Interviewer: The target is a four helix bundle protein from Flavobacteriaceae.

Target sequence: MKNIKYDIEHRLIQFSIDIIKLCQKTNKNFASEHLIKQIIRPSTSSALNYGEAQSAESTRDFQHKMKICLKELRETSVNLKIQKVIQNISDTLALERLIKENNELIAIFVSSIRTSKSKNNKV

Starting minibinder: QKPLSKEDIFEIEALRVKVSAIEDRLFDSAINGDGSDGALDSEQIEKLIKEEIRKQRKIRRLLNQ

Folding the sequences together gives this model.
């Protein structure tokens, strides 16, 4: 079976799963509880908003939904980097993998938004 | 564009309660996985996330009628 095209919604869902699994491996203290509380919701919201962007009929609505996804991914990226600096997560290999995937997803959303602006006669 | 029916309002509220319960379960697993119900595995987490997304899509569909 060939995988000709990855489903970005699937990648976002898998990213959310991996974030929650990573959070189960944190040191349980005030800092970890705060960071975990702030990272869980954006994961499901990103997948939901991406799915809705695929049904958008206006460029403005598409860009809006995609920018929400991008904002949530950037917030997640900052959260993971803070957890890295404070050494909040014991599985450092999993943390680095998720930071890399986060950056790849950000790049995809930046590119998609830029392409949408080119269709509107300006980049 | 129509006002929400009484049935739609009740359905939205029921879905919101279920979404909140899912998010609480995911948060509790992340914070207290070792002590309360044990850690959720990848299949359990995936099921909950997909269930939340499905319920939130239905809420948005009902609100946009």

Designer: All structures and effects on binding here are computed predictions, not measurements.

Interviewer: What does I49F+I53V do in the binder's second helix?

Designer: Predicted affinity decreases sharply, and no reliable pose emerges. In the parent, our best design so far, I49 rests against target S16, I17 and T44, and I53 against target I13. Phenylalanine may crowd one site, or the shorter valine may underfill the other.

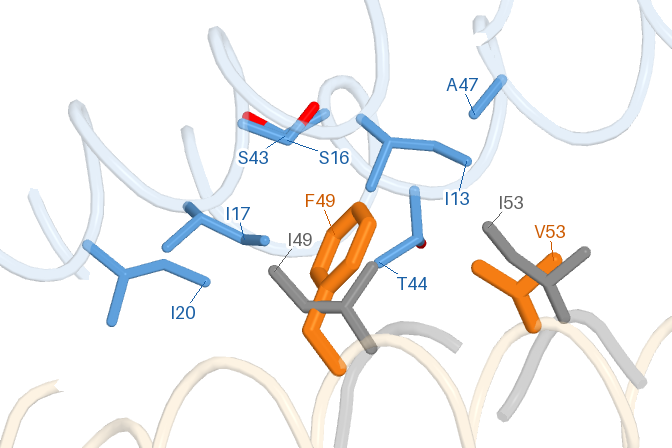
I49F+I53V near target I13, S16, I17 and T44, with old side chains gray, new ones orange and target residues blue. Each close-up shows one of several predicted models, with close polar atoms joined by dashes; the text follows the consensus of the predictions, so the two can differ.

Interviewer: And F27S+R57V, one change in each helix?

Designer: This is a much poorer predicted binder, with no convincing placement. Binder F27 covers target E33, I36, K37 and I40, while R57 forms a salt bridge with target E9 and leans on L48. Serine gives up the broad ring and valine the charge, so either loss could matter.

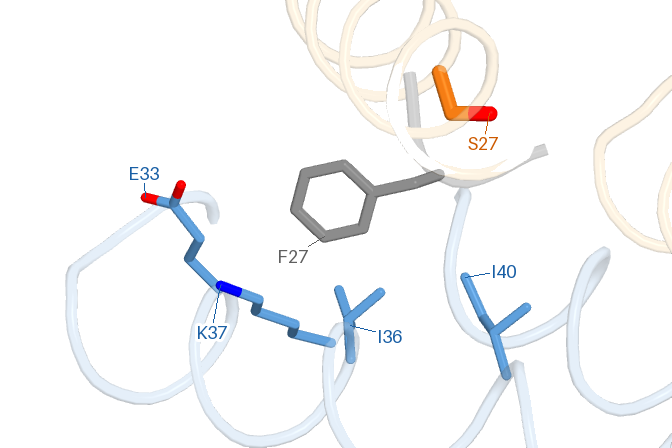
F27S, overlaid on the parent's pose, beside target E33, I36, K37 and I40.

Interviewer: How about I31M+S42D?

Designer: Predicted affinity holds level, so the parent stays. Binder residue 31, in the first helix, keeps target E33 but loses I36. Residue 42, in the second, trades its hydrogen bond to target K21 for a salt bridge, without evident net benefit.

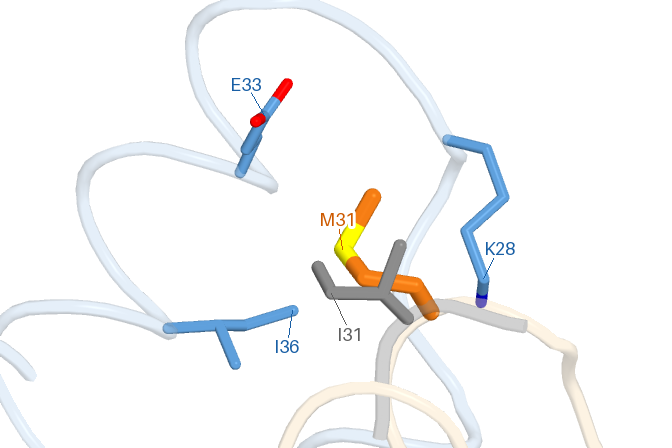
I31M beside target K28, E33 and I36.

Interviewer: What follows from A39L+K50P?

Designer: The modelled interface deteriorates. Leucine in the binder's loop makes fuller contact with target Q24, but proline in the second helix almost lets go of target I13. Proline lacks the backbone hydrogen a helix needs, and distortion could explain why binder I49 also loses target S16.

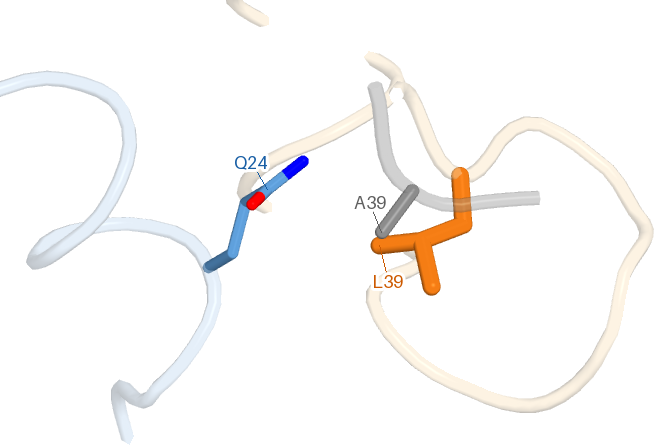
A39L beside target Q24.

Interviewer: And K50M+E52H?

Designer: The computed score is about the same, and neither is kept. Methionine lies against target I13 as lysine did, suggesting that chain length matters there more than charge. Histidine loses binder E52's hydrogen bond to target T44, which therefore looks dispensable.

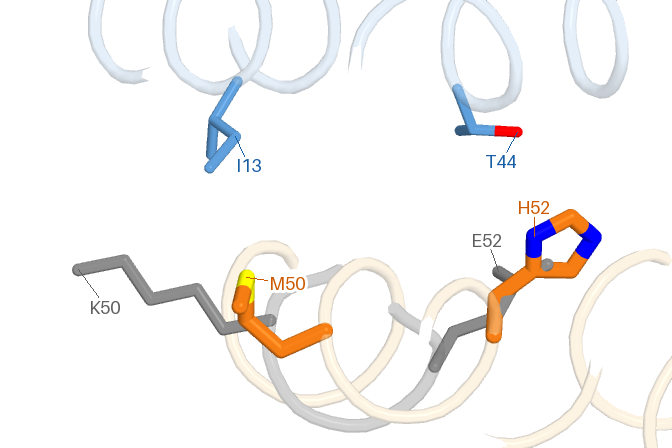
K50M+E52H beside target I13 and T44.

Interviewer: What about F27K+I45W+R57Y?

Designer: It is expected to be a far weaker binder, and its pose is uncertain. Besides removing the F27 ring and R57 salt bridge, it puts bulky tryptophan where binder I45 fits against target I17, I20 and K21. Any of these could be responsible.

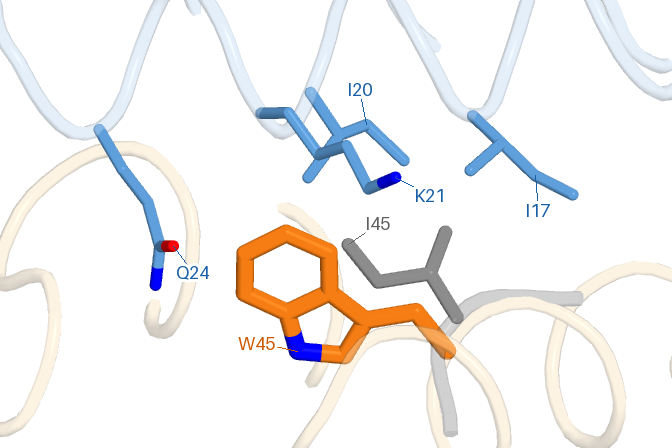
I45W beside target I17, I20, K21 and Q24.

Interviewer: How does E23R+I31M fare in the first helix?

Designer: Predicted affinity increases, making this the new parent. M31 now spans target K28, E33 and I36, and binder I53 picks up target L48. R23 still lies against target R41, but surrenders the salt bridge, so charge pairing doesn't explain the gain. I31M brought no benefit alongside S42D, which leaves the credit unsettled.

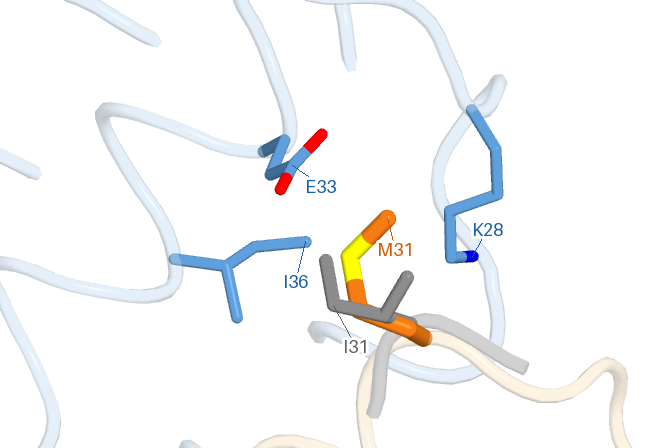
I31M beside target K28, E33 and I36.

Interviewer: What happens with S42Y+Q56K in the second helix?

Designer: The modelled interface is about as good as before, and the parent stands. Tyrosine settles against target I17, which serine only grazed, and lysine preserves the contact with target L48. Extra contact need not mean a better prediction.

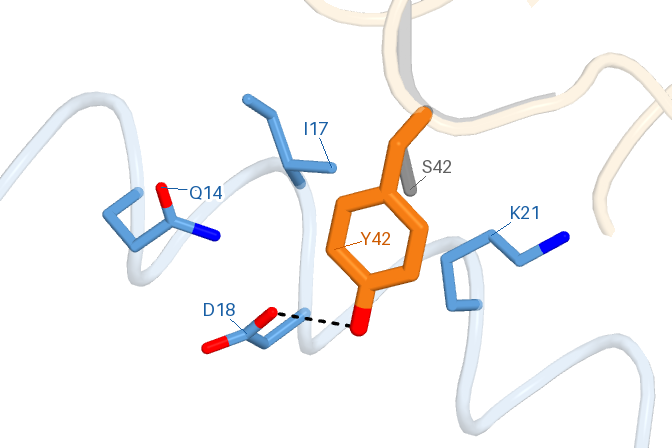
S42Y beside target Q14, I17, D18 and K21.

Interviewer: And L26A+K50V?

Designer: That pair is inferior by the computed score. Binder residue 26, in the first helix, shifts from target I20 to I40, and valine at 50 no longer holds target I13. Both side chains are shorter, probably leaving hydrophobic surface less covered.

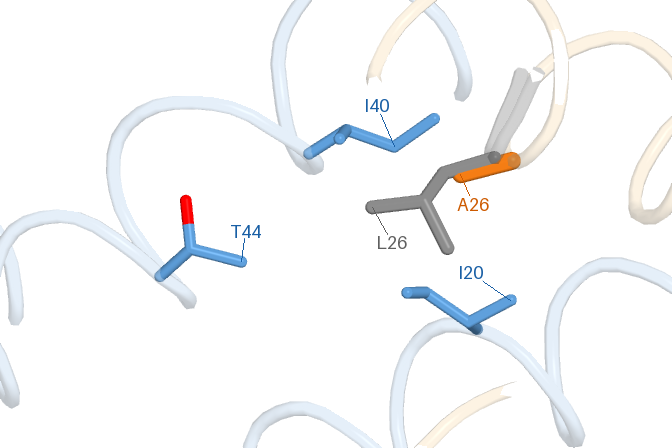
L26A beside target I20, I40 and T44.

Interviewer: What comes of A30H+Q56H?

Designer: Predicted affinity decreases steeply, with no dependable pose. Binder A30, in the first helix, sits close to target I20, C23, Q24, K28 and I36, where a ring may not fit. Histidine at 56 could also disturb the contact with target L48.

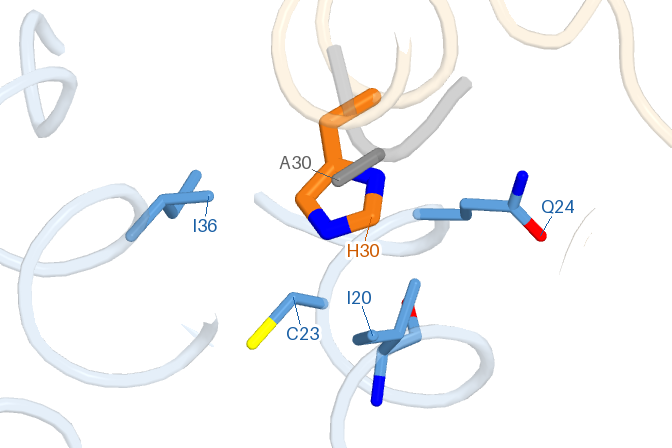
A30H beside target I20, C23, Q24 and I36.

Interviewer: What about the neighbors I45L+E46R?

Designer: They give a better predicted binder, and both are carried forward. Leucine keeps target I17 and I20 and adds K21. Arginine still lies on target I17, while its long polar end hydrogen bonds to target Q14. A backbone hydrogen bond to target Q24 appears at binder A30 as one at L40 disappears. Either change could supply the gain.

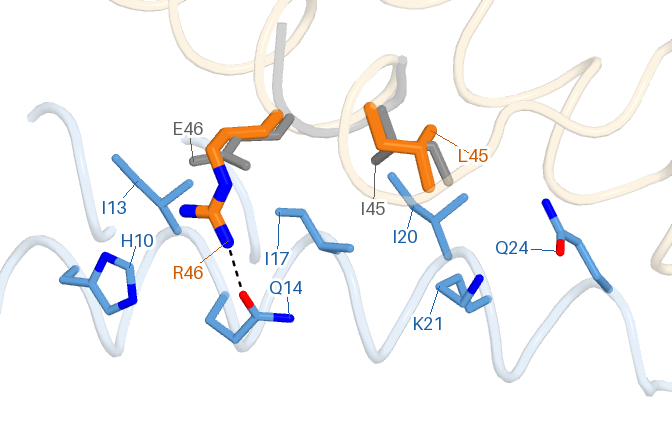
I45L+E46R beside target Q14, I17, I20 and K21.

Interviewer: And L26M+F27D?

Designer: The modelled interface deteriorates badly, leaving no trustworthy placement. Methionine could plausibly replace leucine against target I20 and I40. Aspartate seems the likelier problem, putting negative charge beside target E33 and the hydrophobic I36 and I40, though it isn't tested alone.

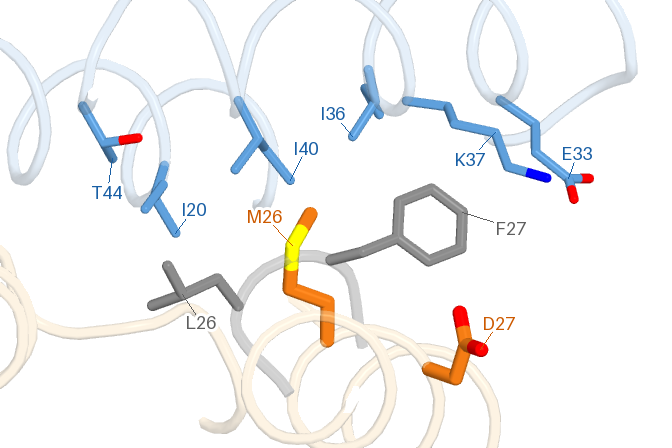
L26M+F27D, overlaid on the parent's pose, beside target I20, E33, I36, K37 and I40.

Interviewer: How does A30I+K50T+Q56E turn out?

Designer: It is far inferior by the computed score. Isoleucine touches target I20, C23, Q24, I36 and I40, but the backbone hydrogen bonds from binder residues 29 and 30 to target Q24 vanish, with binder D34 making one instead. The bulk may be forcing a rearrangement. Threonine also scarcely reaches target I13, while glutamate keeps L48.

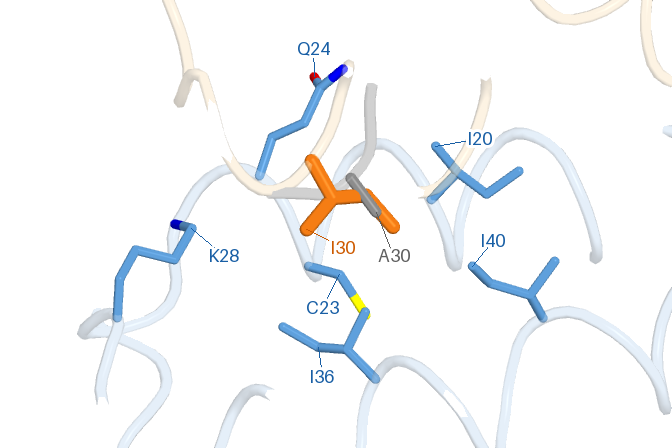
A30I beside target I20, C23, Q24, K28, I36 and I40.

Interviewer: What does M31D+E52Q do?

Designer: Predicted affinity decreases greatly. Aspartate only brushes target K28, E33 and I36, and binder L26 and F27 lose some of their packing too. Residue 52 is marginal at target T44 before and after, so I suspect the short, charged aspartate, perhaps repelled by target E33.

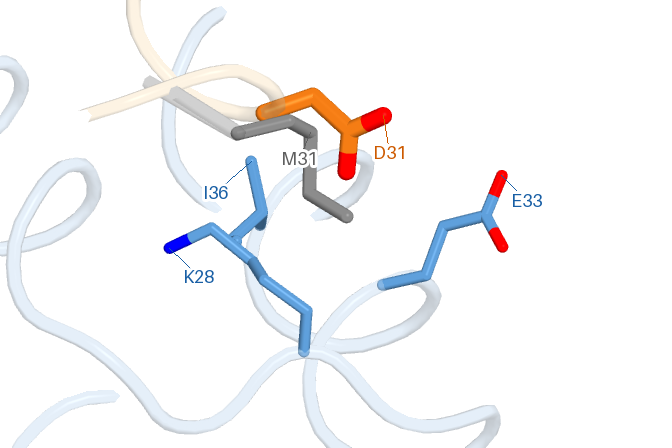
M31D beside target K28, E33 and I36.

Interviewer: And L26G+A39G?

Designer: This is expected to be a much weaker binder, with no settled pose. Glycine removes the leucine covering target I20 and I40, and tends to destabilize helices. Binder A39 hardly meets target Q24, although glycine there could loosen the loop.

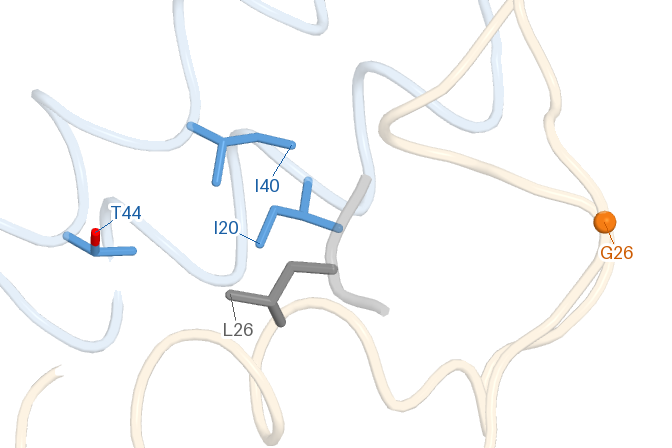
L26G, overlaid on the parent's pose, beside target I20, I40 and T44.

Interviewer: How about R23K+L40S?

Designer: Predicted affinity is essentially unchanged, so neither stays. Lysine puts its positive charge near target R41 in place of arginine's packing, and serine drops the loop's faint contact with target Q24. Neither original side chain appears essential.

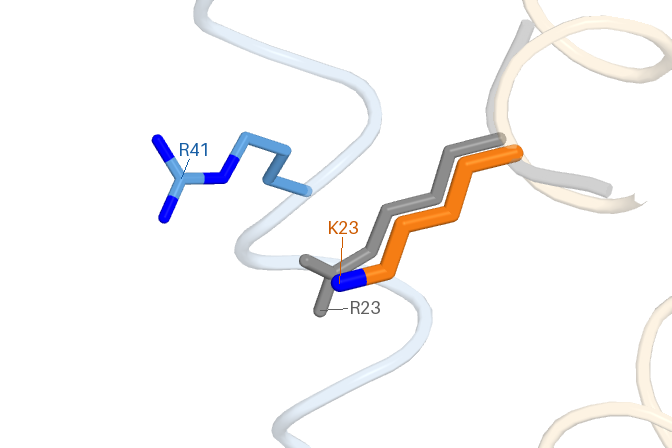
R23K beside target R41.

Interviewer: What about R23F+E52D+I53L?

Designer: The modelled interface improves, and all three enter the parent. Phenylalanine lies against target I40 as well as R41, plausibly because a flat, uncharged ring suits both. Aspartate has no lasting target contact, and leucine retains target I13 and L48. Binder L40 also regains its backbone hydrogen bond to target Q24. The ring is an appealing explanation, but nothing isolates it.

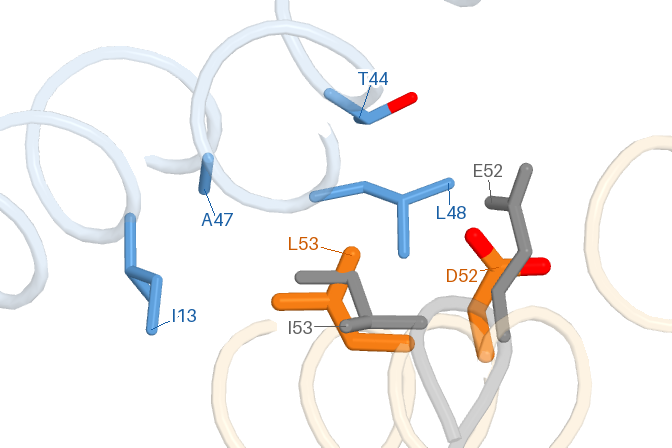
E52D+I53L beside target I13, T44, A47 and L48.

Interviewer: And S29Y+G38A+Q56R?

Designer: That gives a poorer predicted binder. Tyrosine, in the first helix, keeps serine's hydrogen bonds to target Q24 and adds packing on I20, K21 and Q24. Alanine in the loop, like glycine, makes no sustained contact. Arginine keeps target L48 and hydrogen bonds to T44 and S45, but approaches the positive R41. That repulsion, or binder L40 losing its backbone hydrogen bond, may outweigh the additions.

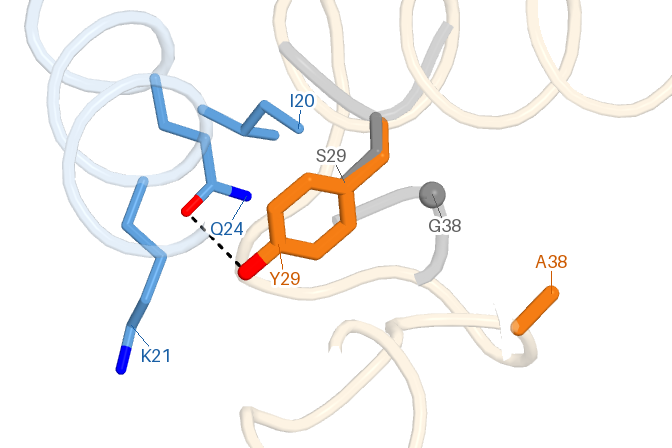
S29Y+G38A near target I20, K21 and Q24.

Interviewer: Which design comes out best overall?

Designer: The one carrying E23F+I31M+I45L+E46R+E52D+I53L. It is expected to be a far stronger binder than the start, and its modelled pose is confident.

Final sequence: QKPLSKEDIFEIEALRVKVSAIFDRLFDSAMNGDGSDGALDSEQLRKLIKEDLRKQRKIRRLLNQ

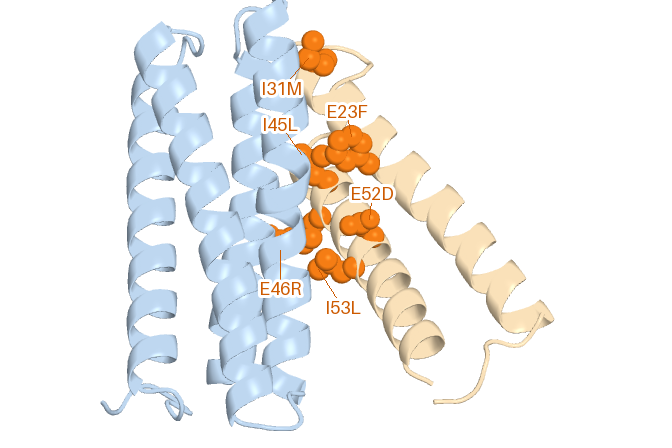
The final complex, with the target pale blue, the binder pale orange and side chains differing from the start as orange spheres.

Interviewer: What does this target want from a binder?

Designer: The predictions favor hydrophobic coverage from both helices, though grouped changes make individual preferences tentative. On the first, binder F23, L26, F27 and M31 cover target I20, I36, I40 and their neighbors. Small A30 and S29 allow hydrogen bonds to target Q24, as does the loop backbone at L40.

On the second, they favor leucine or isoleucine at binder positions 45, 49 and 53, along target I13, I17, I20 and L48. Long side chains complete the surface: binder R46 reaches target Q14, lysine or methionine at 50 covers I13, R57 pairs with E9, and R60 hydrogen bonds to N49. Binder positions 42 and 52 look more tolerant.

They disfavor designs that shrink binder residues 26 or 50, make 27 polar, enlarge 30, put aspartate at 31, or place large rings at 45 or 49. Added contacts appear most useful when the existing packing and backbone hydrogen bonds are largely preserved.